Designing a minibinder for a fungal calcineurin-like phosphoesterase

The target is a calcineurin-like phosphoesterase domain-containing protein from Sordariomycetes. Its binding site is built mostly from loops, with several histidines among aromatic, nonpolar and charged side chains. The binder is a helical protein of 92 residues.

Target sequence: MAPSDIRFLVLSDTHDSAFPSELPPADVVLHCGDLTMIGGMSNYKAAIKSLSSCDAQLKLVIPGNHDVSLDPTWWANNANEGDDLKEPKKAIDLFNQSGVNLLSEGYHSFTLKDGRSFTLYASPYTPEFNGYAFSYGPHEDRFNPAETTLSDLGKNVVRGPKPLSSEVDILITHGPPQVPCEDYRLDLDGKGVNCGCSKLWQAVQRIRPRIHCFGHLHEGYGSQVIEWRTNGTQTVADPVIKEGNIIKAPEREARKTLLVNAAVMNHHGPNNKPWLVDY

Starting binder: YEEILEVLNKAEFQDLELMKQDFITAVNVFPNDPERLLRTFEFMLKLLGKEIEKRRRRRERDGDATEEEREEDEEAQEVYDKLKELIEKMKQ

Predicted starting complex, target first:
């Protein structure tokens, strides 16, 4: 019996578009959110159909900020008059009745049919921009437990209910961390400004997963490896890879994390290639 | 559509850059579906309006906005007003 790498097909930010044609087979599909432009039951059904058509044993999805009706609190406060206030429950039930796993925020463990396994932390939340769903404000720390916070947020920090507190193989979030390296490119907006979350970066720096997958910021499409130094300083991010390729995740002992911004949407449509990541 | 992009491209307010991403995405996804495009634009405009109002309430409560913050609020309101006008034209 020869163990083999787990192959992940990673994509994000499809925004109601058709998935790229002729996607290669994989063991696991990871979709990092923004399945829809503005929610809607027919749109979720279409996304489930696209995900179900992928040649993979597991299809794992988080919501993005555009999947507004998957956030029950947001929907209760923001749905228009006449909208179905029960759409969040109906949509979540729709995923539960399908072969597509809509991941709750927090930790998950998966075992493939052949016994290969992995752990994963999922969160759909991003910094508040323009009032979309699944957001947190500047005084909220979604990812860091109170005992690990060294930030300037002070004593009035609002904590997330399921912080990233323990070691995990794979981190999936909708948005990117803001890595404070000069050559880091995975959180750029359309003007070239780094817009990632510094609180998420603090969590990534603490936990050091093998792989961190995300989307949200379409201009940041690409992958980069972060090397962790022993003297407490950040290492430099390796040069960005801008074309979807097969990438081998660093060995856990290598003191590296592979970051992947898998947003398939760019300025001209859903034209960026999904990533294949061998774990 | 081109007029909407022109309004968004002139804005220097950082939150509007993500709004520009959303408008461009909608056009790319719904090129042949004007009803979904219009509905999506109206949704995004409503969110911008709520964000502008939230910022004004926060600054009124705190009572101390910088000149830069005031300029950003004015730019956001101008963008909102122009987008609203353009989106209303699309309904006709």
């Amino acid at each position: 019996m020869a163990p083999s790498d787990i192959r992940f097909l990673v994509l994000s930010d499809t925004h109601d578009s058709a998935f790229p044609s002729e996607l290669p087979p994989a063991d696991v599909v990871l979709h990092c959110g923004d399945l829809t432009m503005i929610g809607g039951m027919s749109n979720y059904k279409a996304a489930i159909k696209s995900l179900s058509s992928c040649d993979a044993q597991l299809k794992l999805v988080i919501p993005g900020n555009h999947d507004v009706s998957l956030d029950p609190t947001w929907w209760a406060n923001n749905a228009n008059e006449g909208d179905d206030l029960k759409e969040p429950k109906k949509a979540i039930d729709l995923f539960n009745q399908s072969g597509v796993n809509l991941l709750s925020e927090g930790y998950h463990s998966f075992t493939l049919k052949d016994g290969r396994s992995f752990t994963l932390y999922a969160s759909p939340y991003t910094p508040e921009f323009n009032g979309y769903a699944f957001s947190y404000g500047p005084h909220e720390d979604r990812f860091n437990p109170a005992e690990t916070t060294l930030s300037d947020l002070g004593k009035n920090v609002v904590r997330g209910p399921k912080p990233l507190s323990s070691e995990v193989d794979i981190l999936i979030t909708h948005g990117p961390p803001q890595v404070p390296c000069e050559d880091y490119r995975l959180d750029l907006d359309g003007k070239g400004v780094n817009c990632g979350c510094s609180k998420l970066w603090q969590a990534v720096q603490r936990i050091r997963p093998r792989i961190h997958c995300f989307g949200h910021l379409h201009e940041g499409y690409g992958s980069q490896v972060i090397e962790w130094r022993t003297n407490g300083t950040q290492t430099v991010a390796d040069p960005v890879i801008k074309e979807g390729n097969i990438i081998k995740a660093p060995e856990r002992e290598a003191r590296k994390t592979l970051l992947v911004n898998a947003a398939v949407m760019n300025h001209h449509g859903p034209n960026n290639k999904p990533w294949l990541v061998d774990y | 559509y081109e007029e909407i992009l022109e309004v968004l491209n002139k804005a220097e307010f950082q939150d509007l850059e993500l709004m520009k991403q959303d408008f461009i995405t909608a056009v790319n996804v719904f090129p042949n579906d004007p009803e979904r495009l219009l509905r999506t634009f109206e949704f995004m405009l409503k969110l911008l309006g709520k964000e502008i109002e939230k910022r004004r309430r926060r600054r009124e409560r705190d009572g101390d906005a910088t000149e830069e913050e005031r300029e950003e609020d004015e730019e956001a309101q101008e963008v909102y007003d122009k987008l609203k006008e353009l989106i209303e034209k699309m309904k006709q």

The binder's second helix lies along the target's histidine-rich loops, while its third runs past target Met37, Trp74 and Tyr132. All structures and binding changes here are computational predictions, not experimental observations. Each trial makes replacements in the working design, the best binder so far, and is compared with it.

Trial 1. What does D15Q/Q21D/F30R do?

Result: Predicted binding is reduced. Binder Gln21 hydrogen bonds to the backbone of target His216 and His218, which the shorter Asp21 does not reach. In a binder loop, Arg30 trades phenylalanine's contact with target Asp16 and Met37 for a hydrogen bond to Asn43, while binder Gln15 still bonds to target Asn130. The cost cannot be pinned on any one replacement.

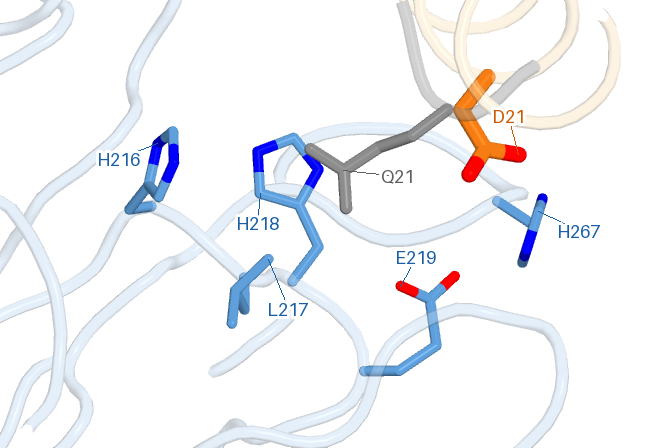
Q21D near target His216, His218 and His267, with the old side chain gray, the new one orange and target residues blue. These views use one predicted model apiece and draw its polar contacts as dashes; some don't hold up in repeat predictions, and the text doesn't count them.

Trial 2. How does K10R/F13Y/M19L fare?

Result: Predicted binding is essentially unchanged. Binder positions 10 and 13 have no lasting target contact before or after. Leu19 only grazes target Asn130, where methionine rested, and binder Lys54 loses its salt bridge to target Glu128, apparently at little cost.

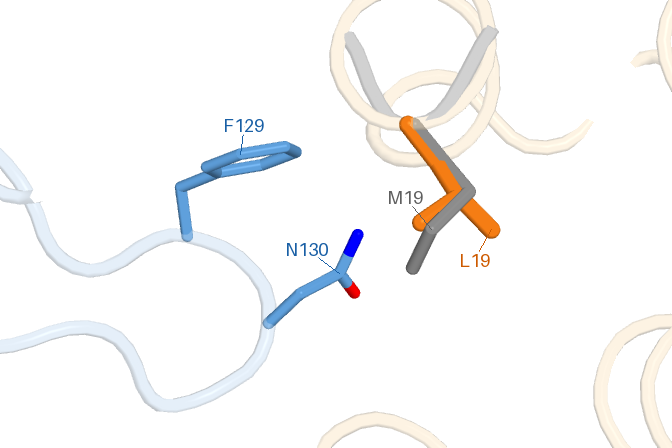
M19L beside target Phe129 and Asn130.

Trial 3. What follows from E12Y/N28F/T40V?

Result: Computed binding goes down. Binder Phe28 still lies against target His268 and Gly269, but its ring cannot make asparagine's hydrogen bond to the His267 backbone. Nearby binder Gln21 and Ile24 also lose contacts, suggesting a less well seated second helix. Binder Val40 adds contact with target Ile38, and Tyr12 stays peripheral.

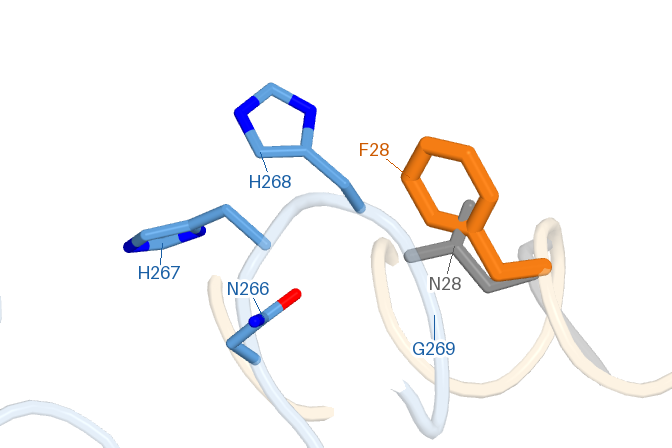
N28F beside the target stretch from Asn266 to Gly269.

Trial 4. What is the effect of E17L/I24E/T25I?

Result: Computed binding stays about level. On the second helix, Ile25 keeps threonine's contacts with target His15, Met37 and Met265 and adds His218. Binder Leu17 retains only target Lys191, Glu24 draws back from target His267, and Gln21 loses its hydrogen bonds. Gains and losses may offset each other.

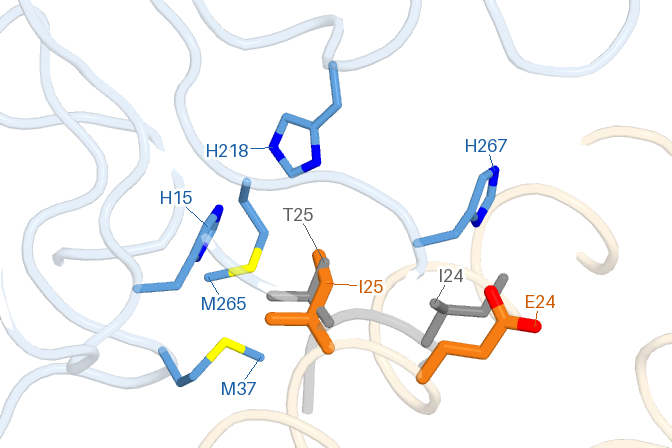
T25I and I24E with target His15, Met37, His218, Met265 and His267.

Trial 5. What happens with A11I/R36Q/K50N?

Result: Predicted binding hardly moves. On the third helix, neutral Gln36 gives up arginine's salt bridge to target Asp16, and the shorter Asn50 loses lysine's hydrogen bond to target Asn78. Binder Ile11 remains marginal. These polar links may be worth little because water competes for the same groups.

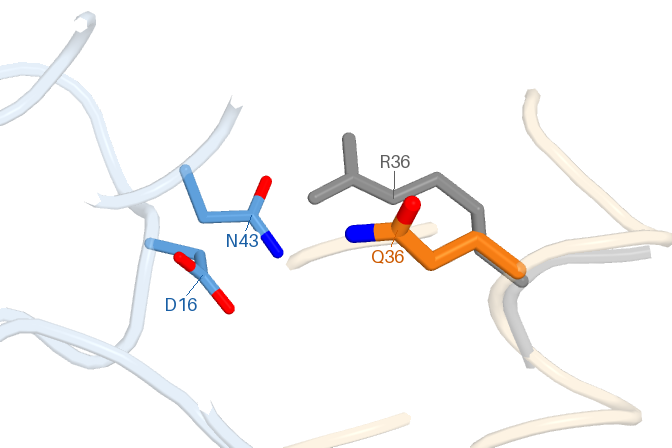
R36Q near target Asp16 and Asn43.

Trial 6. How does the complex respond to T25V/V29F/L47H?

Result: The set is predicted to destabilize the complex severely. Binder Val25 loses target His15 and Met37. Binder Phe29 leaves valine's place against target His15, Asp16, Ser17 and Met265 for Gly269 and Pro270, perhaps because the ring is too large. Binder His47 exchanges leucine's contact with target Tyr132 for a bond to the Gly131 backbone. Lost packing at any of these positions could contribute.

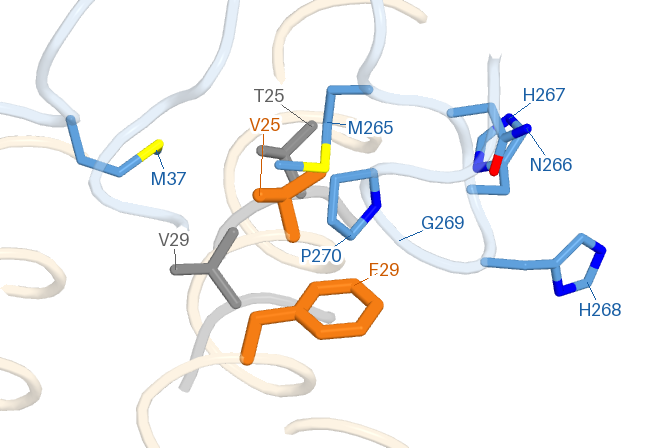
V29F and T25V with target Met37 and the stretch from Met265 to Pro270.

Trial 7. What comes of D15G/E17D/L18V?

Result: There is little change in computed binding. Early in the second helix, Asp17 forms a salt bridge with target Lys191 but loses Asp189 and Gly190. Binder Val18 still meets target Phe129, while Gly15 loses the backbone hydrogen bond to target Asn130. This end of the helix seems to tolerate smaller residues.

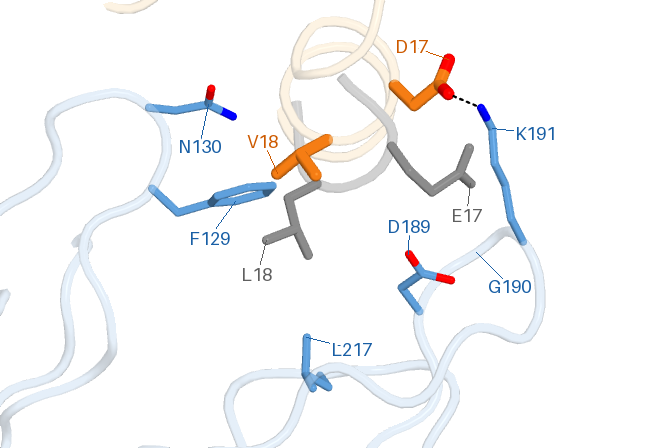
E17D and L18V near target Phe129, Asp189 and Lys191.

Trial 8. What does D22H/N28D/K46G do?

Result: Computed binding goes down sharply. Binder His22 keeps aspartate's hydrogen bonds to target His66 and Tyr132, though it is bulkier and lacks the negative charge. Binder Asp28 has no side-chain donor for the backbone of target His267. Binder Gly46 loses lysine's bond to target Asn80 and may loosen the third helix. Their separate shares are unknown.

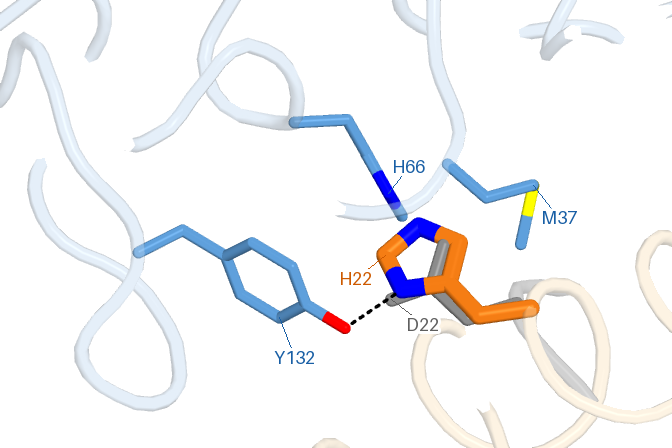
D22H with target Met37, His66 and Tyr132.

Trial 9. How does L18F/A26M/F30L fare?

Result: These replacements are predicted to impair binding. Binder Phe18 adds contact with target Leu217, and Met26 reaches target Met37 and Tyr132, but Leu30 loses phenylalanine's hold on target Asp16 and Met37. The whole binder shifts, so the added bulk may be displacing it from its seat.

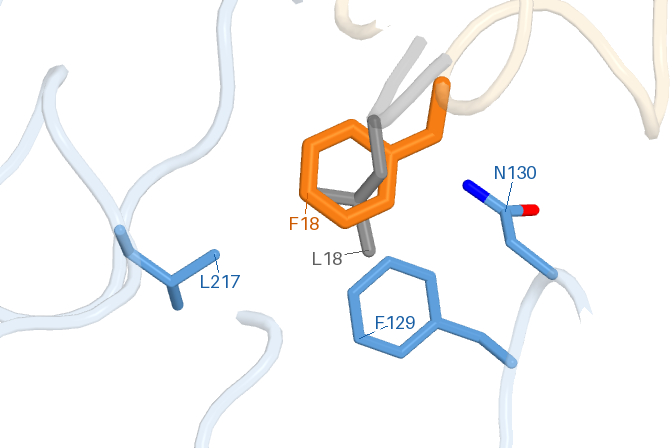
L18F with target Phe129, Asn130 and Leu217.

Trial 10. What follows from E12K/Q14E/Q21E?

Result: Predicted binding is about the same. Binder positions 12 and 14 make at most faint contact either way. Glu21 lacks glutamine's amide donor and loses the bonds to the backbone of target His216 and His218. Those bonds therefore look dispensable, and their loss alone probably does not explain trial 1.

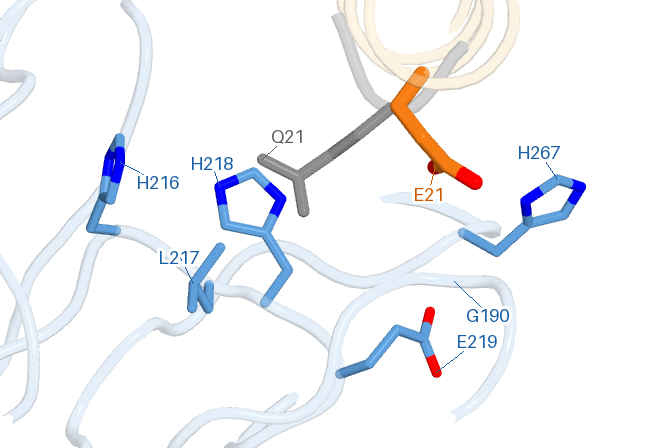
Q21E near target Gly190, His216 and His218.

Trial 11. What is the effect of E17N/M44F/L47S?

Result: Computed binding holds roughly steady. On the third helix, Met44 only brushes target Tyr132, whereas Phe44 settles against Met37, His66 and Tyr132. The small binder Ser47 gives up leucine's packing with target Trp74 and Tyr132, possibly cancelling a gain. Binder Asn17 hydrogen bonds to target Asp189. The starting binder is still the working design.

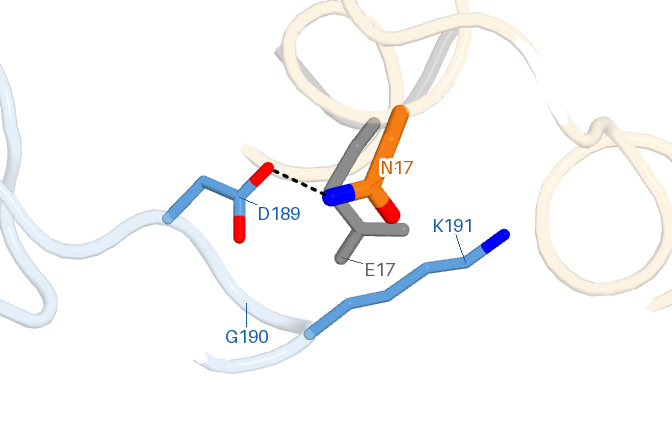
E17N beside target Asp189, Gly190 and Lys191.

Trial 12. What happens with Y1S/R36Q/M44F?

Result: The set is predicted to stabilize the complex, and all three replacements enter the working design. Binder Phe44 again lies against target Met37, His66 and Tyr132, this time with binder Leu47 intact. Position 1 has no steady target contact, and Gln36 again loses the salt bridge to target Asp16. The new ring, suited to methionine and aromatic neighbors, is the likeliest contributor, though it is not tested alone.

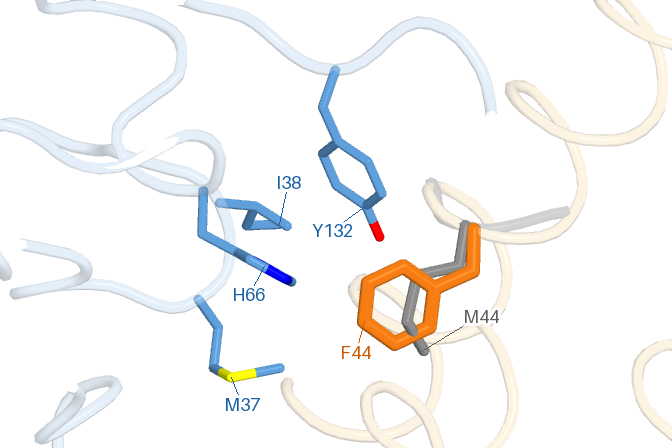
M44F among target Met37, Ile38, His66 and Tyr132.

Trial 13. What comes of A11Q/Q14N/F43Q?

Result: Predicted binding is reduced, so the working design stays. Binder Phe43 covers a nonpolar patch formed by target Ile38, Val68 and Trp74. Gln43 keeps only Ile38 of that patch, and its new hydrogen bond to target Asn80 may be poor compensation. Meanwhile, a backbone hydrogen bond to target Lys191 passes from binder position 11 to 14.

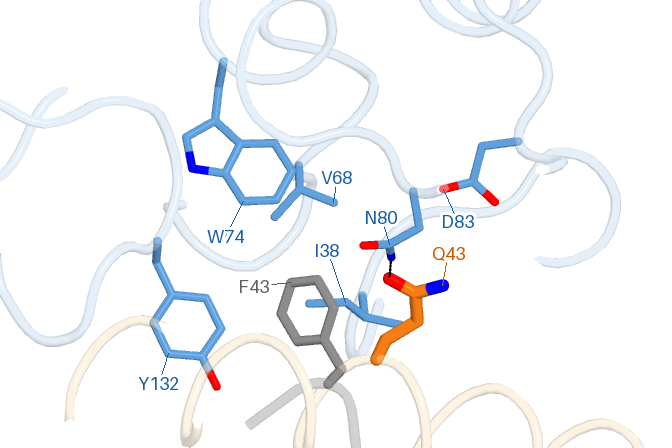
F43Q with target Ile38, Val68, Trp74 and Asn80.

Trial 14. How does the complex respond to E12D/E17D/L47K?

Result: Computed binding goes down, and the set is dropped. Binder Lys47 stays against target Tyr132 and adds hydrogen bonds to the Asn130 and Gly131 backbone, but these may not repay the cost of drawing a charge out of water. Binder Asp12 has no steady contact, and Asp17 repeats the salt bridge to target Lys191 seen in trial 7. Backbone hydrogen bonds from binder Ala11 and Asp15 also disappear.

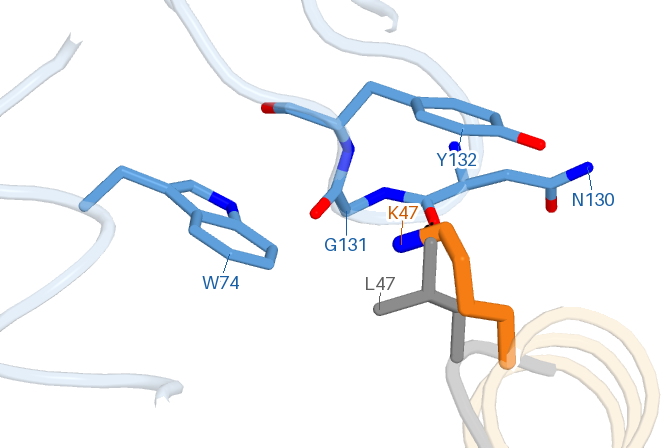
L47K with target Trp74, Asn130, Gly131 and Tyr132.

Trial 15. What does F13Y/E17Q/E71R do?

Result: Predicted binding is improved, and all three replacements join the working design. Binder Gln17 keeps contact with target Lys191 but leaves Asp189 and Gly190, while binder Gln21 gains a hydrogen bond to target His218. Neither Tyr13 nor Arg71, on the fourth helix, steadily touches the target. Removing a negative charge near target Asp189 may help, but other neutral residues at position 17 came with no gain in trials 4 and 11. The contacts do not clearly explain this result.

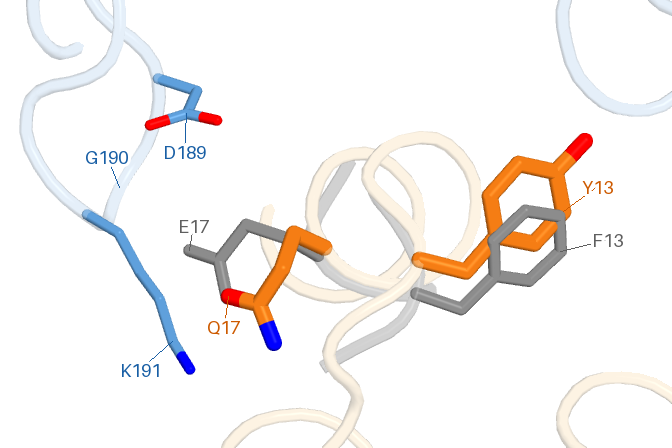
E17Q and F13Y with target Asp189, Gly190 and Lys191.

Trial 16. How does K10R/M19L/D64N fare?

Result: Predicted binding is essentially unchanged, and the replacements are not kept. Binder positions 10 and 64 remain without lasting target contact. Leu19, like methionine, only skims target Phe129 and Asn130, and now Tyr132 too, consistent with a minor position at the rim.

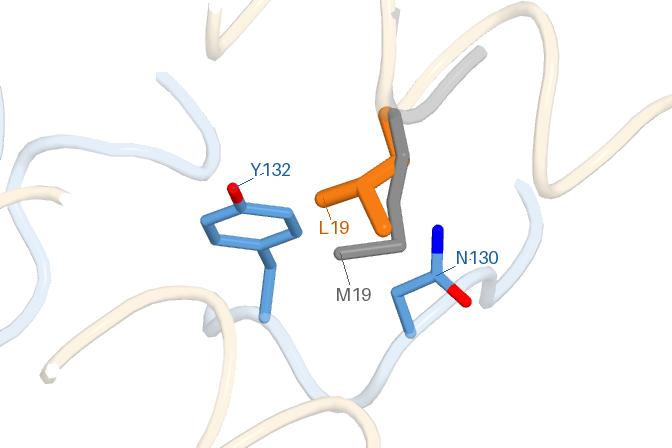
M19L near target Asn130 and Tyr132.

The best design overall carries Y1S/R36Q/M44F from trial 12 and F13Y/E17Q/E71R from trial 15. Its predicted binding is greatly improved over the start, and its interface is modelled with confidence.

Final binder: SEEILEVLNKAEYQDLQLMKQDFITAVNVFPNDPEQLLRTFEFFLKLLGKEIEKRRRRRERDGDATEEERREDEEAQEVYDKLKELIEKMKQ

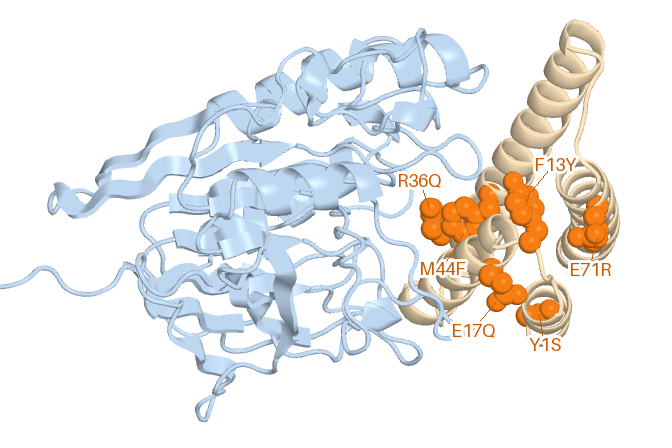
The final complex, with the target pale blue, the binder pale orange and side chains that differ from the start as orange spheres.

What does this target want from a binder? The replacements came in groups, so lessons about single positions are inferences. On the third helix, the predictions favor a broad nonpolar face: Phe43 against target Ile38, Val68 and Trp74, Phe44 against target Met37, His66 and Tyr132, and Leu47 against target Trp74 and Tyr132. Binder Lys46 borders that face with a hydrogen bond to target Asn80, and Phe30 in the preceding loop covers target Met37.

On the second helix, they favor compact side chains and well-placed hydrogen bonds. Binder Asp22 bonds to target His66 and Tyr132, and Asn28 to the backbone of target His267. Binder Thr25 and Val29 fit against target Met265, with isoleucine apparently tolerated at 25. Binder positions 17 and 19 accept some variety, and the polar links from binder Gln21, Arg36 and Lys50 can be lost with little net change in computed binding.

The predictions argue against polar or charged replacements at binder positions 43 and 47, even when they add hydrogen bonds. They also disfavor sets that put large rings at 18, 28 or 29, remove Phe30, or change Asp22, Asn28 and Lys46 together.